# An antibody Fv against a PriB/PriC domain protein

A tryptophan sits in the middle of this site, on a helix it shares with a tyrosine and several positively charged side chains. It belongs to our target, a primosomal replication protein PriB/PriC domain protein from Gammaproteobacteria, possibly just one domain of it.

Here is the target: MRLDQIQQMIDKYVEAELAVLEGKSITFNGRNVTRENLAEIRKGREYWEERLSKVQRQQAHQNASGRFKLVRF

And here is the starting Fv: VH: EVQLQQSGTVLARPGTSVKMSCKASGYTSTNQLIHWVKQRPGQGLEWIGSILPVLGEANYKQKFKGKAKLTAVTSASTAYMEVNSLTNEDSAVYYCTREDSDTFTLYWGQGTLVTVSA VL: DIQMTQTTSSLSASLGDRVTIGCRASQDVSNYLNWYQQKPDGAVRLLIYYASNLASGVPSRFSGSGSGTHFSLTISNLEQEDIGTYFCHQLYETPLTFGSGTKLEIK

Folding the sequences together gives this model.
Amino acid sequence: MRLDQIQQMIDKYVEAELAVLEGKSITFNGRNVTRENLAEIRKGREYWEERLSKVQRQQAHQNASGRFKLVRF
Amino acid sequence: EVQLQQSGTVLARPGTSVKMSCKASGYTSTNQLIHWVKQRPGQGLEWIGSILPVLGEANYKQKFKGKAKLTAVTSASTAYMEVNSLTNEDSAVYYCTREDSDTFTLYWGQGTLVTVSA
Amino acid sequence: DIQMTQTTSSLSASLGDRVTIGCRASQDVSNYLNWYQQKPDGAVRLLIYYASNLASGVPSRFSGSGSGTHFSLTISNLEQEDIGTYFCHQLYETPLTFGSGTKLEIK
Repeated sequence: MRLDQIQQMIDKYVEAELAVLEGKSITFNGRNVTRENLAEIRKGREYWEERLSKVQRQQAHQNASGRFKLVRF
Repeated sequence: EVQLQQSGTVLARPGTSVKMSCKASGYTSTNQLIHWVKQRPGQGLEWIGSILPVLGEANYKQKFKGKAKLTAVTSASTAYMEVNSLTNEDSAVYYCTREDSDTFTLYWGQGTLVTVSA
Repeated sequence: DIQMTQTTSSLSASLGDRVTIGCRASQDVSNYLNWYQQKPDGAVRLLIYYASNLASGVPSRFSGSGSGTHFSLTISNLEQEDIGTYFCHQLYETPLTFGSGTKLEIK
């Protein structure tokens, strides 16, 4: 999955988390997500953030293999 | 370890709908994408779409928008796909799959055979 | 959409042979390429992930190679259980896409 597609998933979880923390609900595909789902939403966001990090590291490794050196910040 | 158990064979008439299920065991599948794949005899594998079970967010290949509907019930660890307005072109084996978090690969269910005949 | 091409649709080989199955992507998939075996009964099993990593529980006679757009699956010392269809699959972007498959038959 491309980095921008992974970021889109993270953005969906962030949107849901912010809505339920404000005491609102949010609907995806007919499913109503509320404050009762906060723990699941946070775990989902963390999962997709970790996936983003893994893909970034893998792409950095490929670039280093195709180039002499990369400087990480 | 994840096991995906799919619902049984369906014999259906043209113009009807079918809803099939995919139950995960040994693991909660709420954070990972569930993908659905179609395989017709003599044709390759075709991605239908995916769902995020916690949010219920679904994405579809363009040709399947309006044709397939993906849902999930997280408390039952079960994903569903409904295919409407059945024709002979919908006769296929339908696989559910789940992404593996460590390898970015797919675990596959055993498939659900759908046969559409007049 | 990324097209995955397997030019060989079927292969016939003998027990103990070494075979190589190729896969070409229409664009760079950043090594997010997996190899699956589909048994005659329809069961699908992961063999290789990230172009070259052997999946857990898969015999070492399976290996993957290649990068970018050109990838290969090699099966050494063919056994009867290797009968099935082998396909490549990219997980770089949606729509997810698959090679058309290479059916392996044992003489």

Every structure and every verdict on binding comes from computed interfaces, not from measurement. Residues marked VH or VL are the antibody's, numbered sequentially along each chain; all others, including that tryptophan, Trp48, are the target's. We compare each mutant with the current lead, initially the starting Fv.

## CDR-L1 and CDR-H2

We begin with leucine in place of VL Tyr32, which lies against Gln58 and hydrogen-bonds to it. The substitution is predicted to impair binding. Leucine only grazes Met1, probably lacking both the reach and the hydroxyl to engage Gln58.

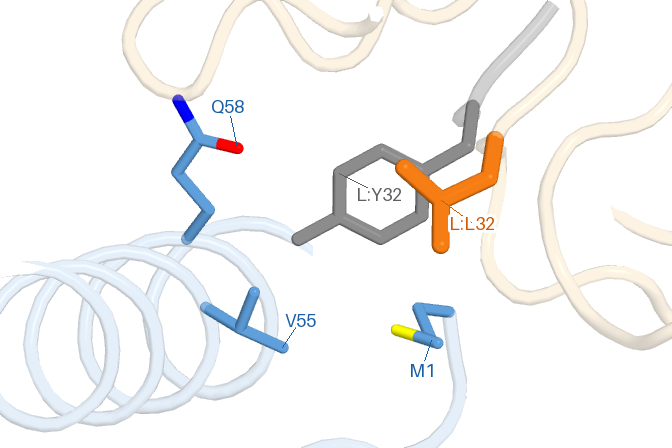
Leucine in place of VL Tyr32 near Met1, Val55 and Gln58, with the old side chain gray, the new one orange and target residues blue. Throughout, dashed lines are the polar contacts of just the one model drawn; a bond that most other predictions lack is treated as absent in the text.

Next comes leucine in place of VH Val54, which touches Tyr13 and Glu40 and makes a backbone hydrogen bond to Arg31. This is predicted to improve binding, and it becomes the current lead. Leucine keeps Glu40 and Arg31 and trades Tyr13 for Ile41, suggesting that the longer chain finds more hydrophobic surface. VH Asn31 also gains a hydrogen bond to Tyr13, and VH Thr74 one to Arg31.

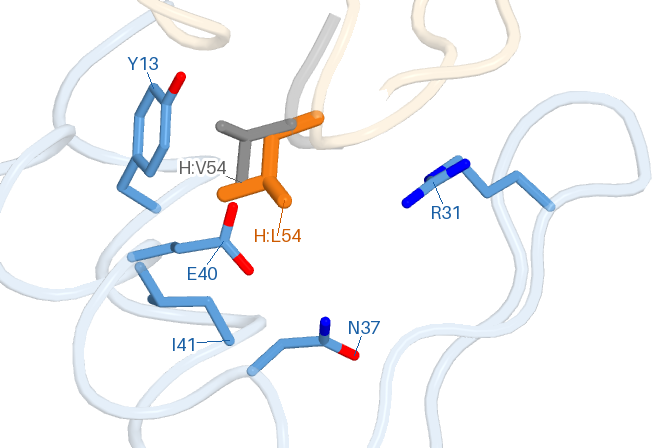
Leucine in place of VH Val54, with Tyr13, Arg31, Glu40 and Ile41.

## CDR-H3 and the basic helix

Now put lysine in place of VH Phe104, whose ring rests on Arg51 and Lys54. The mutant is predicted to impair binding severely, and no reliable docked structure emerges. An aromatic ring suits long cationic side chains, whereas another positive charge would presumably repel them.

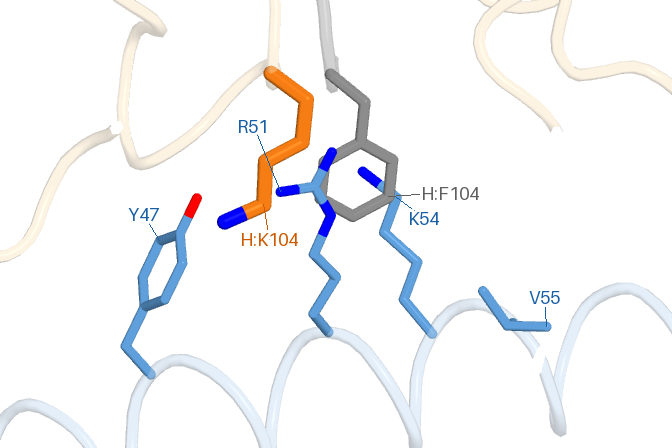
Lysine in place of VH Phe104, with Tyr47, Arg51, Lys54 and Val55.

What about aspartate in place of VH Glu99, a salt-bridge partner of Arg51? That is predicted to impair binding. The bridge survives, and new hydrogen bonds reach Tyr47, but VL Tyr32 loses its packing on Gln58 and VL Tyr50 its hydrogen bond to Gln62. Perhaps the shorter acid holds Arg51 only by shifting the Fv.

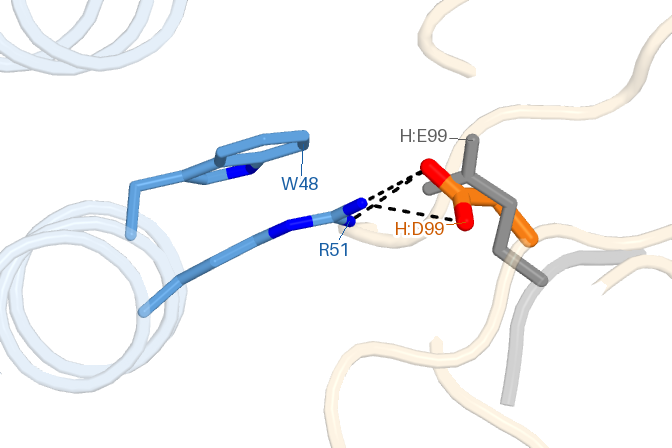
Aspartate in place of VH Glu99, with Trp48 and Arg51.

## CDR-H1 and CDR-H2

We try tyrosine in place of VH Pro53, which just brushes Arg31. This substitution is predicted to impair binding. Despite some gains elsewhere, the tyrosine finds no lasting partner, and VH Thr74 stops packing against Arg31. Proline may matter for the loop's shape.

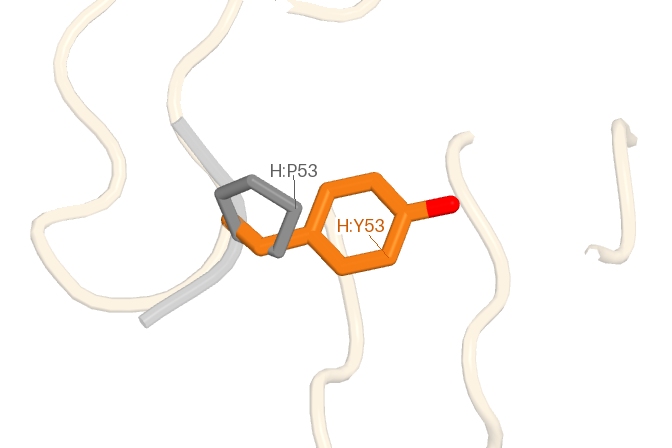
Tyrosine in place of VH Pro53, with no target residue close enough to draw.

Take histidine in place of VH Gln32, which leans on Tyr47. Predicted binding is essentially unchanged, so glutamine stays. Histidine leans on the same ring, apparently doing the same job.

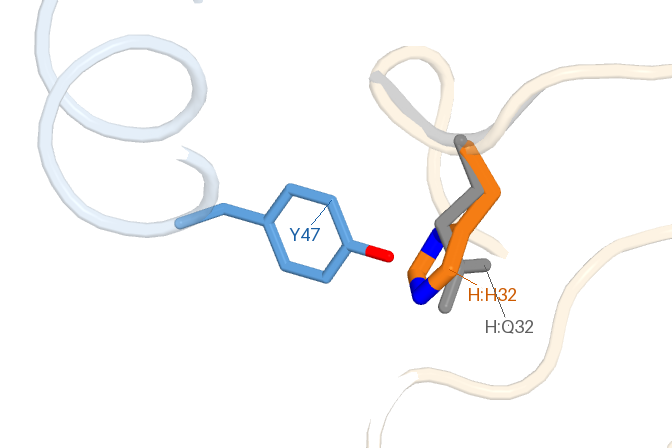
Histidine in place of VH Gln32, beside Tyr47.

Then we put leucine in place of VH Glu57, which lies along Lys12 and forms a salt bridge with it. The mutant is predicted to improve binding and takes over as the current lead. Leucine retains the Lys12 contact and adds Phe28, while VH Thr30 gains a hydrogen bond to Glu40. Covering an aromatic ring and the lysine's hydrocarbon stem is probably worth more here than the ion pair.

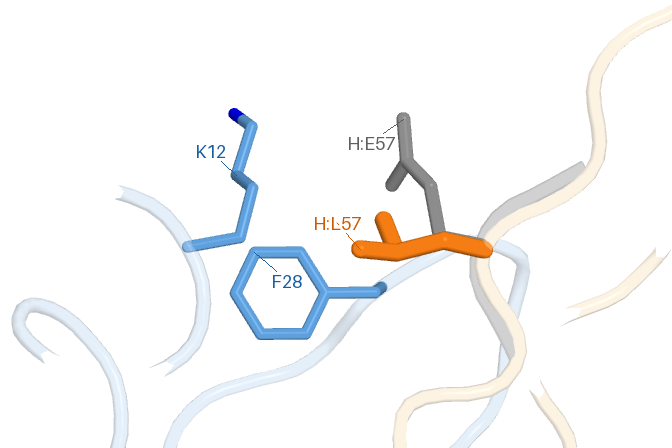
Leucine in place of VH Glu57, with Lys12 and Phe28.

Next door, consider glutamine in place of VH Gly56, whose backbone hydrogen-bonds to Asn29. The change is predicted to impair binding. Glutamine settles against Arg31, and the Asn29 bond disappears. That bond may need a backbone conformation that comes easily only to glycine.

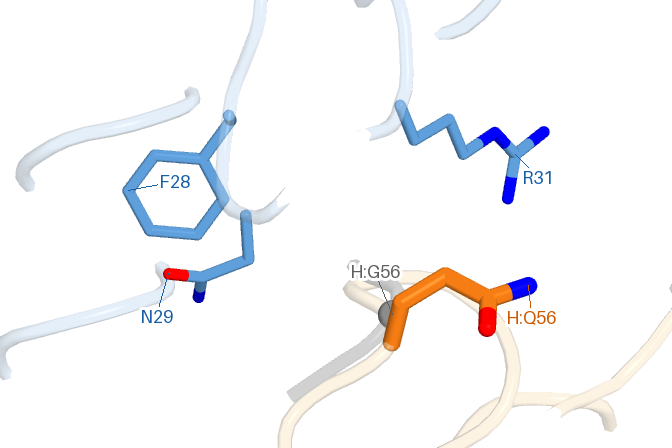
Glutamine in place of VH Gly56, with Phe28, Asn29 and Arg31.

## CDR-L1 and CDR-L3

On the current lead, we revisit leucine in place of VL Tyr32, still packed against and hydrogen-bonded to Gln58. Once more it is predicted to impair binding. Leucine again gives up Gln58 for a glancing touch on Met1, so the CDR-H2 substitutions do not seem to make this tyrosine dispensable.

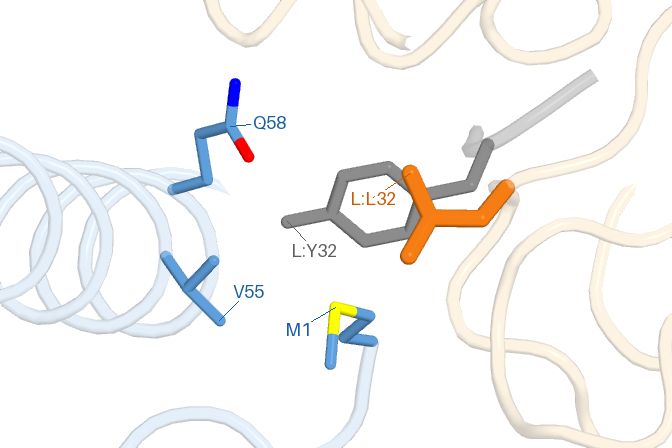
Leucine in place of VL Tyr32, with Met1, Val55 and Gln58.

At the target's N-terminus, we put glutamine in place of VL Glu93, which packs against Arg2 and makes a salt bridge with it. The prediction shows no real change in binding, and we keep glutamate. Glutamine preserves the packing without the bridge, implying that the negative charge adds little.

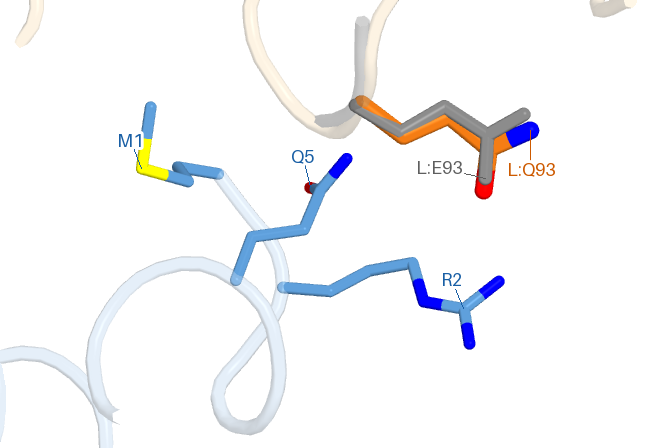
Glutamine in place of VL Glu93, with Met1, Arg2 and Gln5.

Now try arginine in place of that same Arg2 partner, VL Glu93. This one is predicted to impair binding. The new arginine hardly meets Arg2. Like charges probably push apart, costing the packing that both glutamate and glutamine supply.

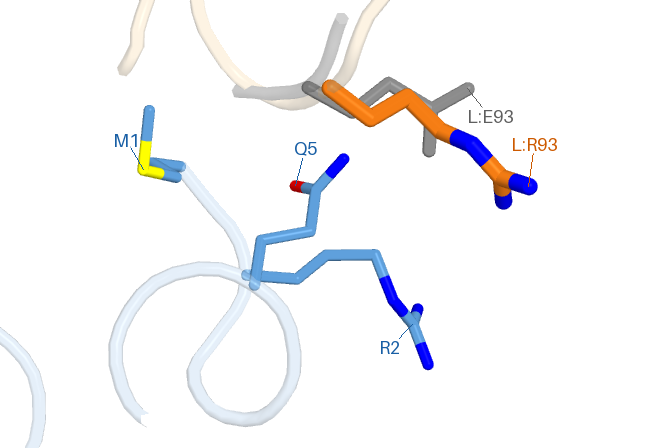
Arginine in place of VL Glu93, with Met1, Arg2 and Gln5.

## Around Trp48 and Tyr13

Here we have aspartate in place of VH Leu33, which in the current lead contacts Met9 and Trp48. It is predicted to impair binding sharply. Aspartate still touches Trp48 but loses Met9, and the bond from VH Thr30 to Glu40 goes too. Burying a charge against this hydrophobic surface is the likely cost.

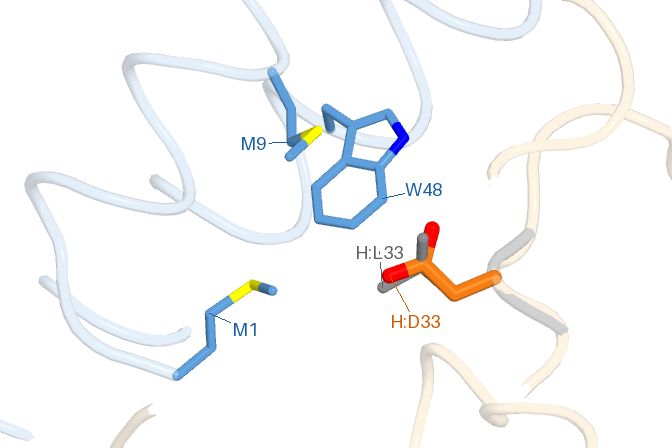
Aspartate in place of VH Leu33, with Met1, Met9 and Trp48.

Compare aspartate in place of VH Leu52, which rests on Tyr13 and Trp48. Binding is predicted to stay about the same, and leucine remains. Aspartate leaves Trp48, contacts Met9 and Tyr13, and hydrogen-bonds to the tyrosine. That polar partner may offset the losses, which include hydrogen bonds from VH Thr30 and VH Asn31 to Glu40.

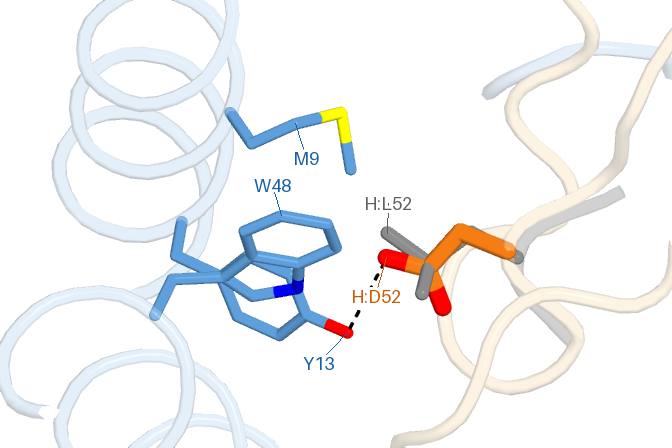
Aspartate in place of VH Leu52, with Met9, Tyr13 and Trp48.

We move on to proline in place of VH Leu55, which nestles among Lys12, Tyr13 and Phe28. The substitution is predicted to impair binding. Proline keeps both aromatics but loses Lys12, while VH Asn31 lets go of Tyr13 and VH Thr30 of Glu40. The short, rigid ring probably fills this space less well and disturbs its neighbours.

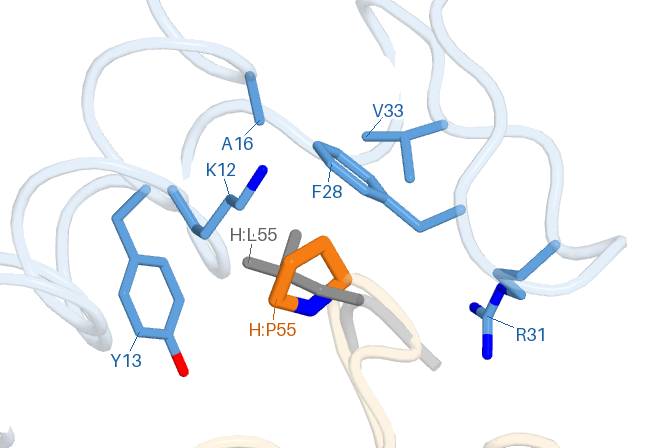
Proline in place of VH Leu55, with Lys12, Tyr13 and Phe28.

## The light-chain loops and CDR-H1

Consider glycine in place of VL Leu91, which meets Met1 through a backbone-to-backbone hydrogen bond. This is predicted to improve binding, so we carry it forward as the current lead. The Met1 bond persists, and the backbone of VL Ser30 gains a hydrogen bond to Gln62. Removing the side chain might let the light chain settle, though the contacts do not clearly explain the gain.

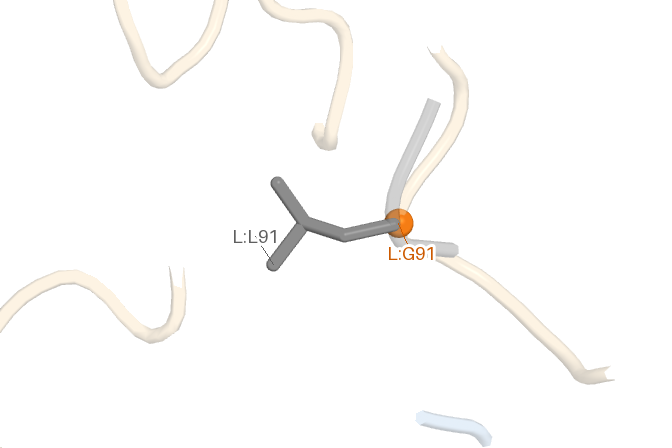
Glycine in place of VL Leu91, with no target residue close enough to draw.

Back in CDR-H1, we try arginine in place of VH Leu33, now resting on Trp48. The mutant is predicted to impair binding drastically, and the complex cannot be modelled with confidence. Together with the aspartate result, this suggests that the spot rejects either charge; arginine's bulk may add to the trouble.

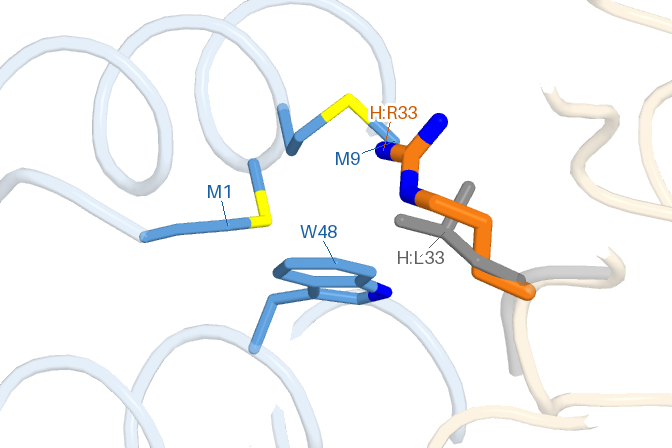
Arginine in place of VH Leu33, laid onto the earlier design's pose, with Met1, Met9 and Trp48.

Next is glutamine in place of VL Ser30, whose backbone bonds to Gln62. It makes no appreciable difference to predicted binding, and serine stays. The bond remains, as we might expect when the main chain supplies it.

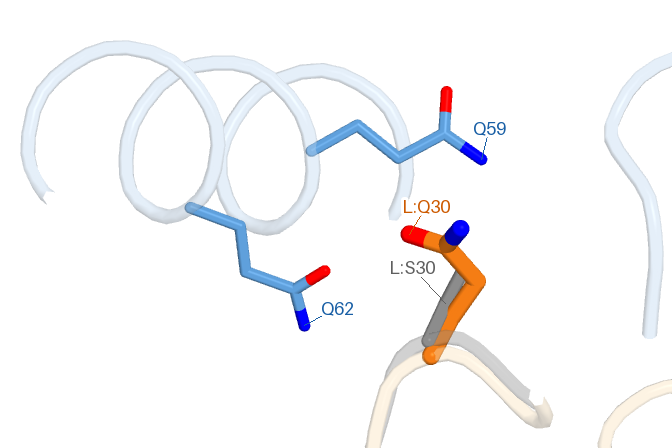
Glutamine in place of VL Ser30, with Gln59 and Gln62.

We also return to histidine in place of VH Gln32, still against Tyr47. Again predicted binding holds level, and the current lead stands. Histidine keeps the contact, so either side chain appears adequate.

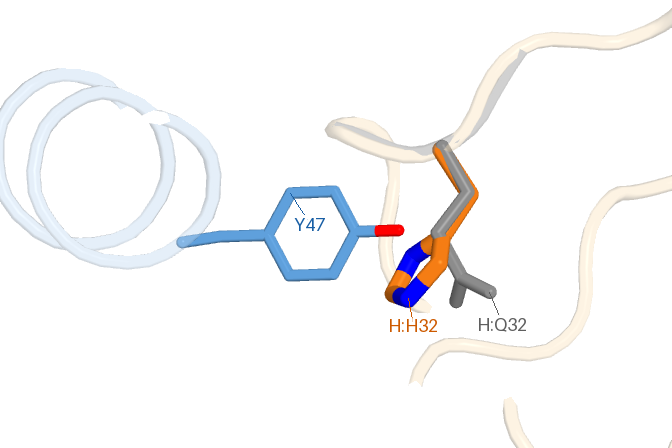
Histidine in place of VH Gln32 on the current lead, beside Tyr47.

## The whole interface

The best design carries leucine in place of VH Val54, leucine in place of VH Glu57 and glycine in place of VL Leu91. It is predicted to bind far better than the starting Fv, and its interface is modelled with confidence.

Its sequence is: VH: EVQLQQSGTVLARPGTSVKMSCKASGYTSTNQLIHWVKQRPGQGLEWIGSILPLLGLANYKQKFKGKAKLTAVTSASTAYMEVNSLTNEDSAVYYCTREDSDTFTLYWGQGTLVTVSA VL: DIQMTQTTSSLSASLGDRVTIGCRASQDVSNYLNWYQQKPDGAVRLLIYYASNLASGVPSRFSGSGSGTHFSLTISNLEQEDIGTYFCHQGYETPLTFGSGTKLEIK

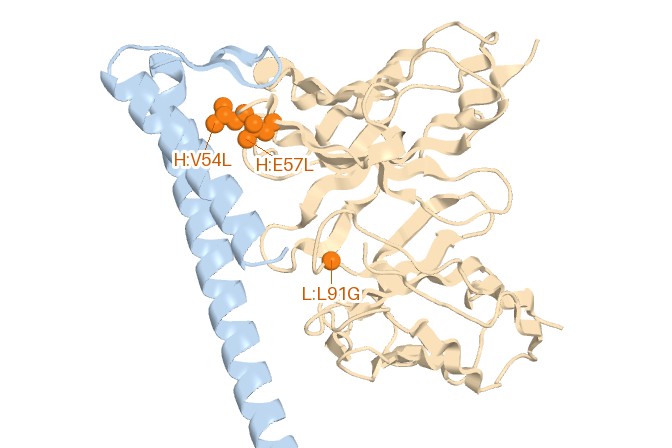
The whole final complex, with the target pale blue, the binder pale orange and the side chains that differ from the start as orange spheres.

So what does this target want? The predictions favor a hydrophobic centre: leucine at VH 33 against Trp48, and leucines at VH 54, 55 and 57 covering Ile41, Tyr13, Phe28 and the stem of Lys12. Within that loop they favor keeping VH Pro53 and VH Gly56. Along the basic helix they favor an aromatic ring at VH 104, glutamate's full length at VH 99 for Arg51, and tyrosine at VL 32 for Gln58. At VL 91, where the backbone binds Met1, glycine is preferred to leucine.

There is some predicted latitude at VH 32, VH 52, VL 30 and VL 93. The things to avoid are either charge at VH 33, a positive charge facing Arg2 or Arg51 and Lys54, and proline at VH 55.